H2HPP isomerase from Nitrososphaerota presents a mixed chemical problem at the site examined here. Aromatic and aliphatic side chains lie among prolines, glycines and charged groups, on a surface built mainly from strands and loops. A binder has to cover the nonpolar parts while compensating any polar group that it deprives of water.

The target sequence, possibly a single domain of the enzyme, was: MQIWINRVWDELFPGVYRSILAHNPSTMLMLVRMLPGAVVPRHNHPHLQAGIVLRGSLLFKTERSERVLREGDSYLIDPWEQHEVINMGTEEALALDIFNPAREDYAKAARKPDLVL

The starting design was a 68-residue minibinder: MPFVFNIRIGGRNFEFVYTPRNLRIQFKRATGVDLSDVDLDDPRQRRRVMRRFRRVLERSVRRFLELQ

Predicted structure:
């Protein structure tokens, strides 16, 4: 069992931070913190991405829809689905993302777990 | 009028879209420069701000790609 207690934040884009949490080749947990006005640019990736907004609100844009998601709202982004995320609010937003399979590129950059049991 | 940046690095394209409000926030955070004295509706001032912020975004995209 791996345990992740401390958060290490990396800035991906202006005002967008990520912290890679528990993961193996099949699954990666990742926190995303977005400051007011921050933008995750339109992009895609092969990994299925599930997530939930933990704090604040985030505007999610896909090719088919555009919607503000708030605390407790969840999402499922299909492999290769184009998506963009914007914090249109005035407070910091936090989301938990889950990738299947793990983002191997992110895994190579991730720090080791705090505890292996 | 939104601010649109298309950053192409290594054959990959990243499109950033900012409202004027969100641009002012992220510009100040990224550069330390407050845009309160800048008229973003003036084409010359708008182009100057966009040119500077484009460089911020290019650095972010390069760093992002290096972490891949």
């Amino acid at each position: 069992m791996q345990i992740w207690i401390n958060r290490v934040w990396d800035e991906l884009f202006p005002g967008v931070y990520r912290s890679i949490l528990a993961h193996n080749p099949s699954t990666m947990l990742m926190l995303v913190r977005m400051l007011p006005g921050a933008v995750v640019p339109r992009h895609n990736h092969p990994h299925l991405q599930a997530g939930i907004v933990l704090r604040g609100s985030l505007l999610f844009k896909t090719e088919r829809s555009e919607r503000v998601l708030r605390e407790g709202d969840s999402y499922l982004i299909d492999p290769w689905e184009q998506h963009e995320v914007i914090n249109m609010g005035t407070e910091e937003a936090l989301a938990l993302d889950i990738f299947n399979p793990a983002r191997e590129d992110y895994a190579k950059a991730a720090r080791k777990p705090d505890l292996v049991l | 009028m939104p601010f649109v940046f298309n950053i192409r690095i290594g054959g990959r394209n990243f499109e950033f879209v900012y409202t004027p409000r969100n641009l002012r926030i992220q510009f100040k955070r990224a550069t330390g420069v407050d845009l309160s004295d800048v008229d973003l509706d003036d084409p010359r001032q708008r182009r100057r701000v966009m040119r500077r912020f484009r460089r911020v975004l290019e650095r972010s995209v390069r760093r992002f790609l290096e972490l891949q």

All structures and binding effects described here were computed, and none was measured. Each round made one substitution in the template, the best design up to that point, and was judged against it.

## Round 1: I25S

I25S was predicted to leave binding essentially as it was. Ile25, in the binder's first helix, only grazed target Pro36, and serine made similarly marginal contact with Pro36 and Gly37. The hydrophobic bulk of isoleucine apparently contributed little here. The template was unchanged.

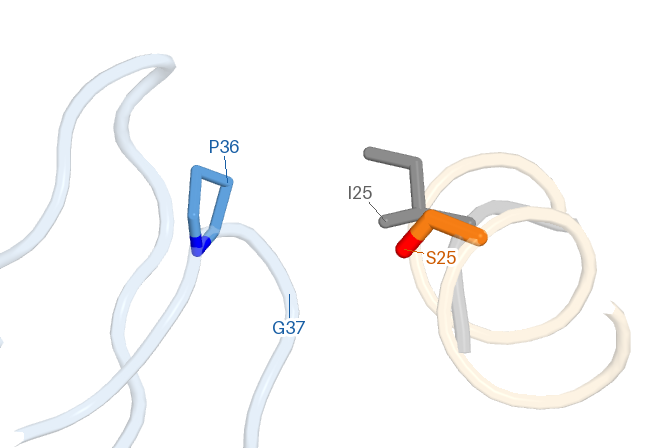
The I25S site beside target Pro36 and Gly37, with the old side chain in gray, the new one in orange and target residues in blue. The close-ups each come from a single predicted structure, whose polar contacts are dashed; only those that persist from model to model count as bonds in the text.

## Round 2: F16M

In terms of predicted binding, F16M was a step backward. Phe16, on the binder's second strand, lay against target Phe13, Val39 and Pro41. Methionine reached the same residues, but a flexible chain probably covered this nonpolar patch less well than a flat, rigid ring. Phenylalanine was retained.

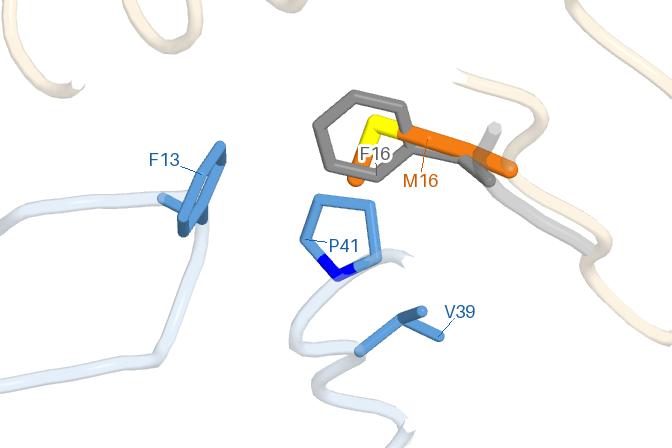
F16M with target Phe13, Val39 and Pro41.

## Round 3: Q68F

With Q68F, computed binding stayed about the same. The binder's terminal Gln68 had rested against target Asp105, whereas phenylalanine found no lasting partner. Elsewhere, binder Arg12 gained a hydrogen bond to the backbone of target Asn44, and binder Phe14 met target His43. Binder Arg29, however, lost its salt bridge to target Glu11 and its hydrogen bond to target Tyr17. These changes may have offset one another, and the substitution was not kept.

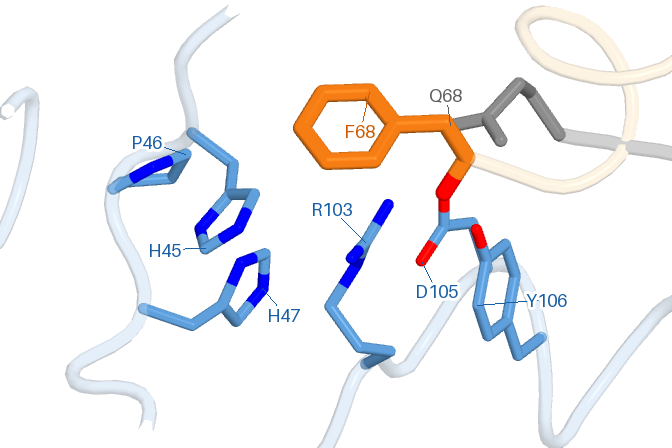
Q68F with nearby target residues, including His47, Arg103, Asp105 and Tyr106.

## Round 4: K28R

In the K28R variant, modelled recognition of the target was about equal to the template's. Neither lysine nor arginine at this first-helix position engaged the target consistently, and the exchange preserved the positive charge. Lys28 remained.

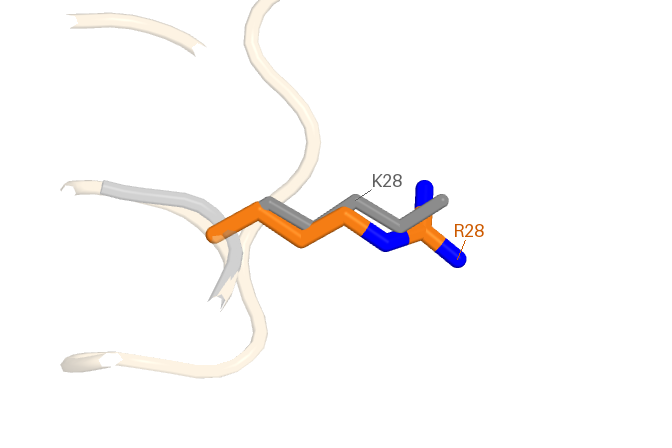
The K28R site, with no target residue close enough to be drawn.

## Round 5: F16L

The F16L variant was predicted to be a severely impaired binder. It could not be placed reliably on the target, so nothing could be said of what replaced the contacts of binder Phe16 with target Phe13, Val39 and Pro41. Together with the methionine result, this suggested that hydrophobicity alone was insufficient and that the patch needed the ring's breadth, which short, branched leucine supplied especially poorly. Phe16 was again retained.

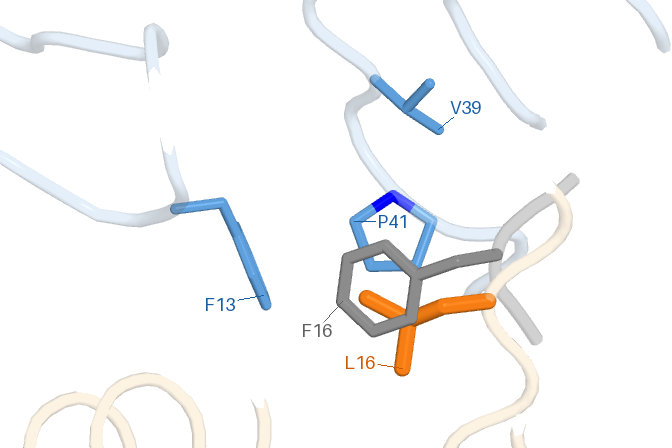
F16L with target Phe13, Val39 and Pro41.

## Round 6: Y18F

Y18F was expected to weaken binding. Both rings at this second-strand position lay against target Val39, but removing the hydroxyl was accompanied by rearrangement in the binder's helices. Binder Gln26 moved its hydrogen bond from the backbone of target Pro36 to that of Pro14, and binder Ser60 also came against target Pro14. Binder Arg29 left target Glu11 and Tyr17 for the Pro36 backbone. The hydroxyl may have helped organize this region indirectly, so far as could be inferred. Tyr18 stayed in the template.

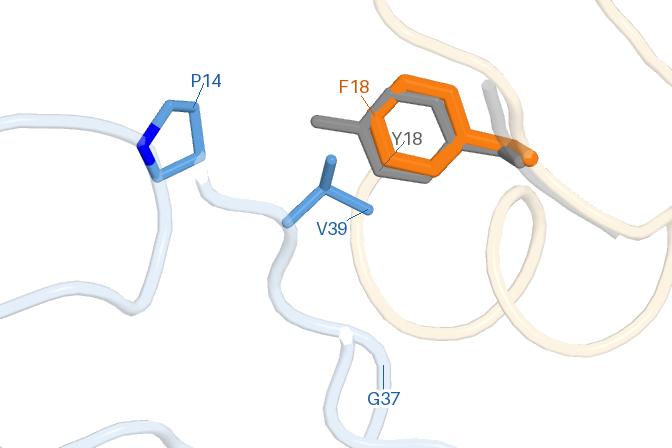
Y18F with target Pro14, Gly37 and Val39.

## Round 7: N22F

For computed binding, N22F was a setback. Asn22, in the binder's first helix, sat against target Gly37. Phenylalanine extended that contact to Pro36 and Met88, while binder Gln26 lost touch with target Ala38. A glycine permits close approach, and the large ring may have prevented the helix from settling as before, despite reaching more of the target. Asparagine was kept.

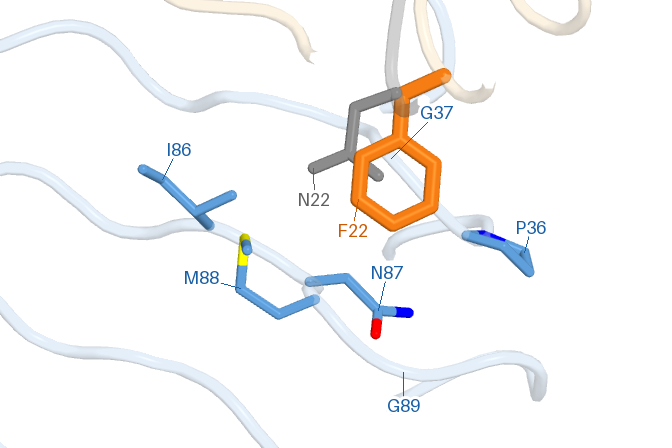
N22F with target Pro36, Gly37 and the segment from Ile86 to Gly89.

## Round 8: E15R

After E15R, predicted binding persisted largely unchanged. Glu15, on the binder's second strand, had only brushed target Pro41 and Arg42. Arginine formed a main-chain hydrogen bond with Arg42 but also brought two positive charges together. Binder Arg29 lost target Glu11 and Tyr17, and binder Phe53 lost target Pro14. The new bond brought no net advantage, and the template stood.

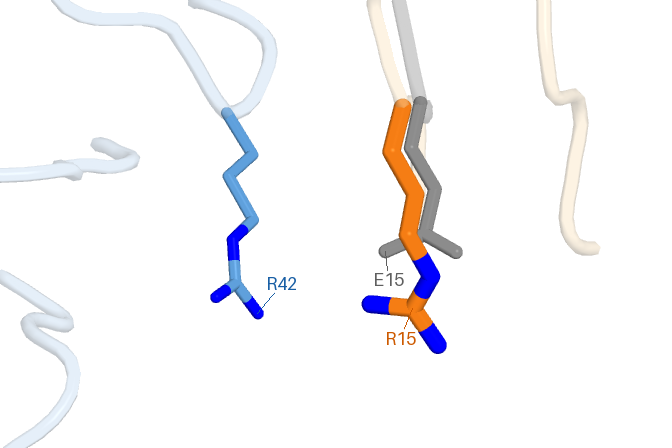
E15R beside target Arg42.

## Round 9: Q68K

In the Q68K variant, predicted recognition of the target improved over the template. Like phenylalanine before it, lysine at the binder's terminus gave up the contact with target Asp105 and formed no persistent replacement. Binder Glu66, however, now rested against target Ala109. A repositioned tail or longer-range attraction to acidic target residues might have contributed, but the contacts did not establish a cause. This variant became the template.

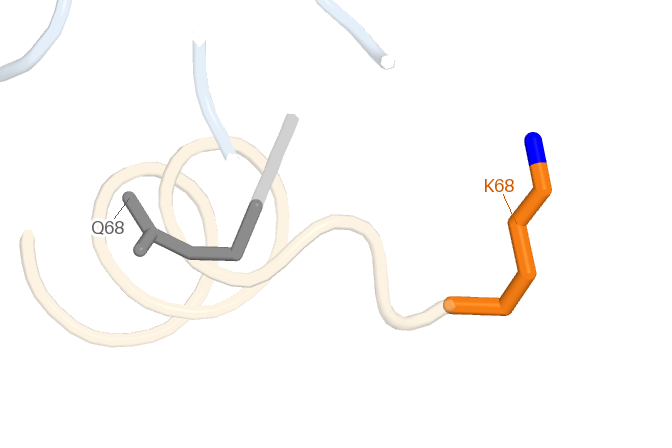
Q68K, with the old binder laid onto the new pose and no target residue near enough to be drawn.

## Round 10: F53W

F53W gave a better binder by prediction. Phe53, in the binder's second helix, lay against target Pro14, and tryptophan kept that partner. Proline rings stack favorably on aromatic faces, and the broader, more electron-rich indole probably made more of the same contact. Trp53 was carried forward alongside Lys68.

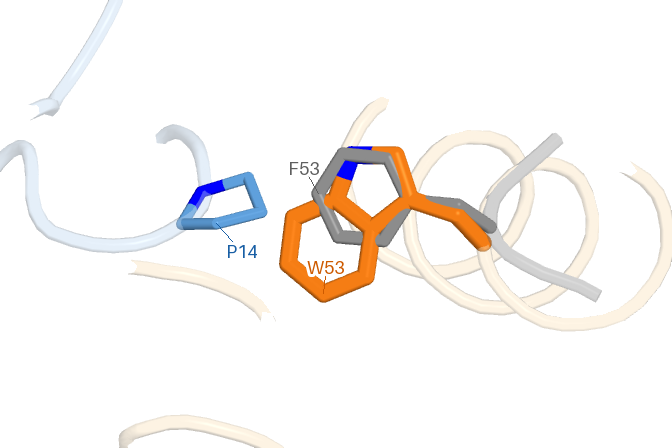
F53W beside target Pro14.

## Round 11: E15R

E15R, repeated on the updated template, was again predicted to leave binding about as it was. By now binder Glu15 itself formed the main-chain hydrogen bond with target Arg42. Arginine preserved it while placing a like charge near that residue. Because the bond joined backbone atoms, it was plausibly indifferent to which side chain was present. Glu15 was retained.

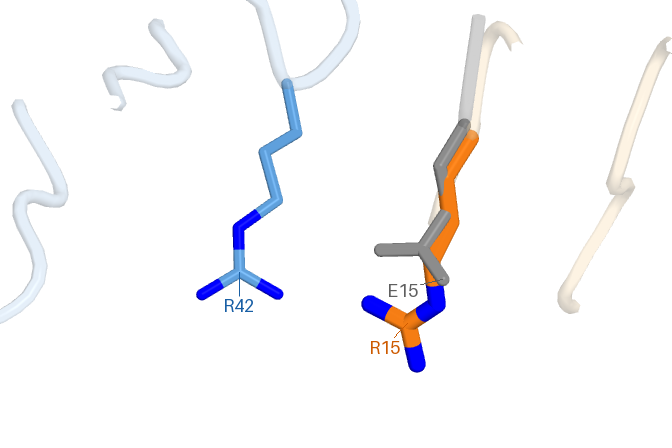
E15R in the updated template, beside target Arg42.

## Round 12: R12V

In modelled binding, R12V was neither a gain nor a loss. Arg12, on the binder's second strand, made only glancing contact with target Asn44, and the shorter valine made none that lasted. This position appeared to be peripheral, and the substitution was not adopted.

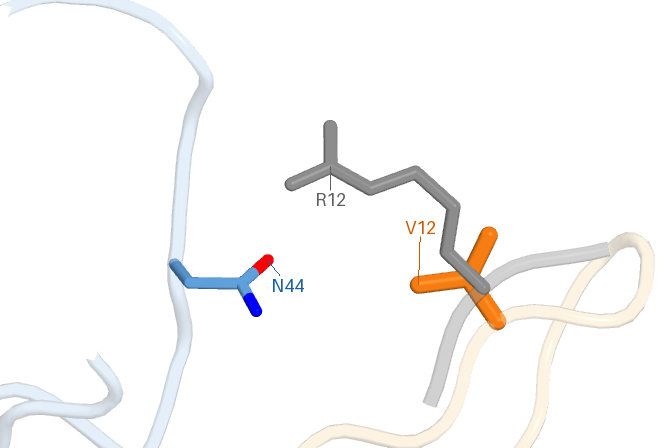
R12V near target Asn44.

## Round 13: R63D

With R63D, expected binding held roughly steady. Arg63, in the binder's second helix, had donated a hydrogen bond to the backbone of target Glu11, whereas aspartate did not engage the target. Tolerance of both the lost bond and the reversed charge suggested an exposed interaction that water could readily replace. The template kept Arg63.

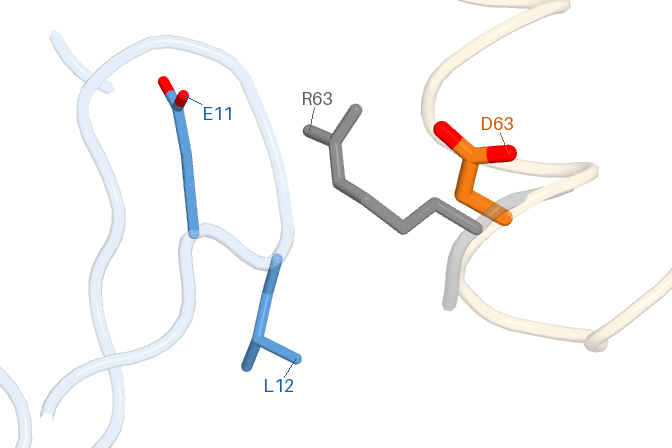
R63D with target Glu11 and Leu12.

## Round 14: T19E

In the T19E variant, computed recognition was far poorer than in the template. Thr19, in the loop between the binder's second strand and first helix, scarcely reached target Met88, whereas glutamate pressed against it. Binder Arg29 exchanged target Glu11 and Tyr17 for the backbone of Pro36, and binder Phe64 gained contact with target His43.

Arg29 had lost those partners in rounds 3 and 8 without an overall penalty, so that change alone was an unlikely explanation. Placing a carboxylate against a nonpolar side chain may have been costly, or threonine may have been needed to start the helix in the proper orientation. Thr19 was preserved.

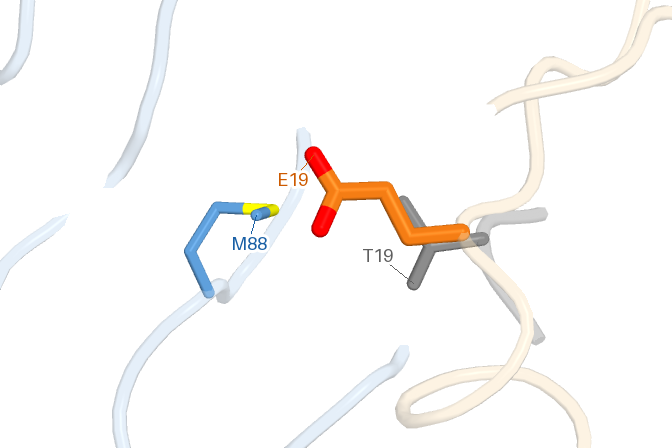
T19E beside target Met88.

## Round 15: F64Y

The F64Y variant was computed to be an improved binder. Phe64, in the binder's second helix, had contacted target Leu12, Phe13 and Tyr106. Tyrosine gave up Leu12, kept both aromatic partners and added a hydrogen bond to target Arg103. It probably suited this boundary between nonpolar and charged surface because its ring served the former and its hydroxyl the latter. Tyr64 entered the template.

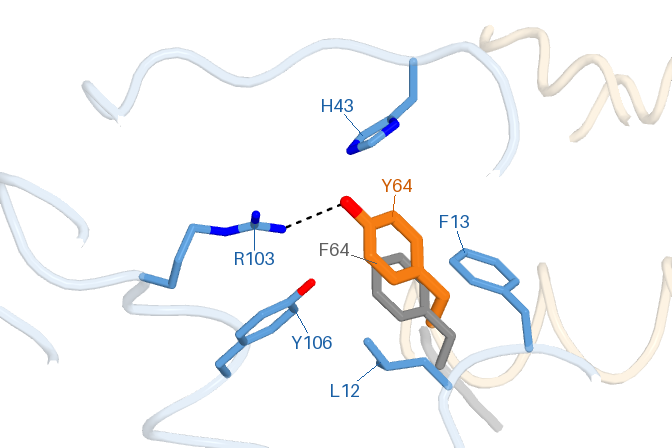
F64Y with target Leu12, Phe13, His43, Arg103 and Tyr106.

## Round 16: Y64D

Y64D was predicted to weaken binding drastically. Binder Tyr64 had joined ring contacts at target Phe13 and Tyr106 with a hydrogen bond to Arg103, but the aspartate variant yielded no trustworthy model of the complex. Although a carboxylate can pair with arginine, this short, charged side chain presumably could not replace the ring against the aromatic surface. Tyrosine was retained.

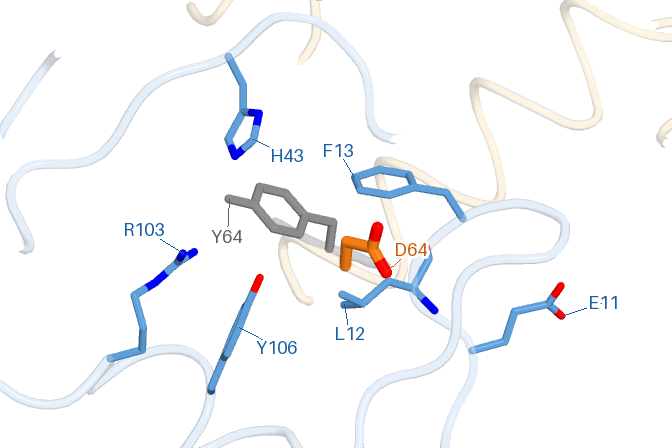
Y64D laid onto the earlier design's pose, with target residues including Phe13, Arg103 and Tyr106.

## The resulting design and its requirements

The best design was that of round 15, which combined Q68K, F53W and F64Y. Its predicted binding was far better than that of the starting design, and its interface was modelled with confidence.

Its sequence was: MPFVFNIRIGGRNFEFVYTPRNLRIQFKRATGVDLSDVDLDDPRQRRRVMRRWRRVLERSVRRYLELK

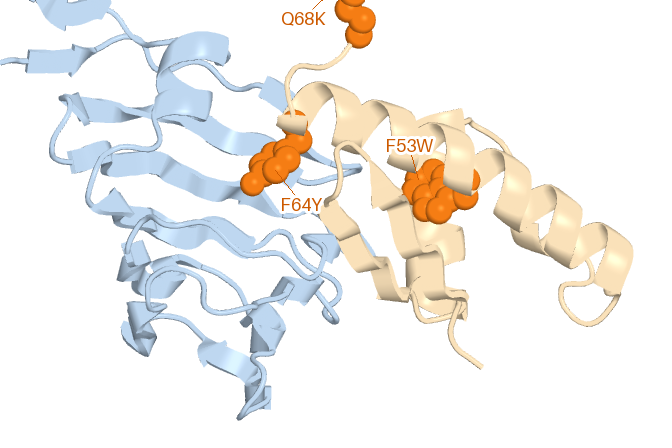
The final complex, with the target in pale blue, the binder in pale orange and side chains that differ from the start as orange spheres.

The predictions favored an interface carried by aromatic binder residues: phenylalanine at 16 against target Phe13, Val39 and Pro41; tyrosine at 18 against Val39; tryptophan at 53 against Pro14; and tyrosine at 64 against Phe13 and Tyr106, bonded to Arg103. Binder Phe14, Gln26, Arg29 and Leu57 added supporting contacts in the model, but were never varied. Lysine was preferred at binder position 68, for reasons that remained unclear, while positions 12, 15, 25, 28 and 63 tolerated the substitutions tried.

The predictions also favored compact polar binder residues beside the target's glycine-containing turns, namely Thr19 near target Met88 and Asn22 against target Gly37. They argued against glutamate at 19, a bulky ring at 22 and removal of the hydroxyl at 18, and against replacing the aromatic ring at either 16 or 64.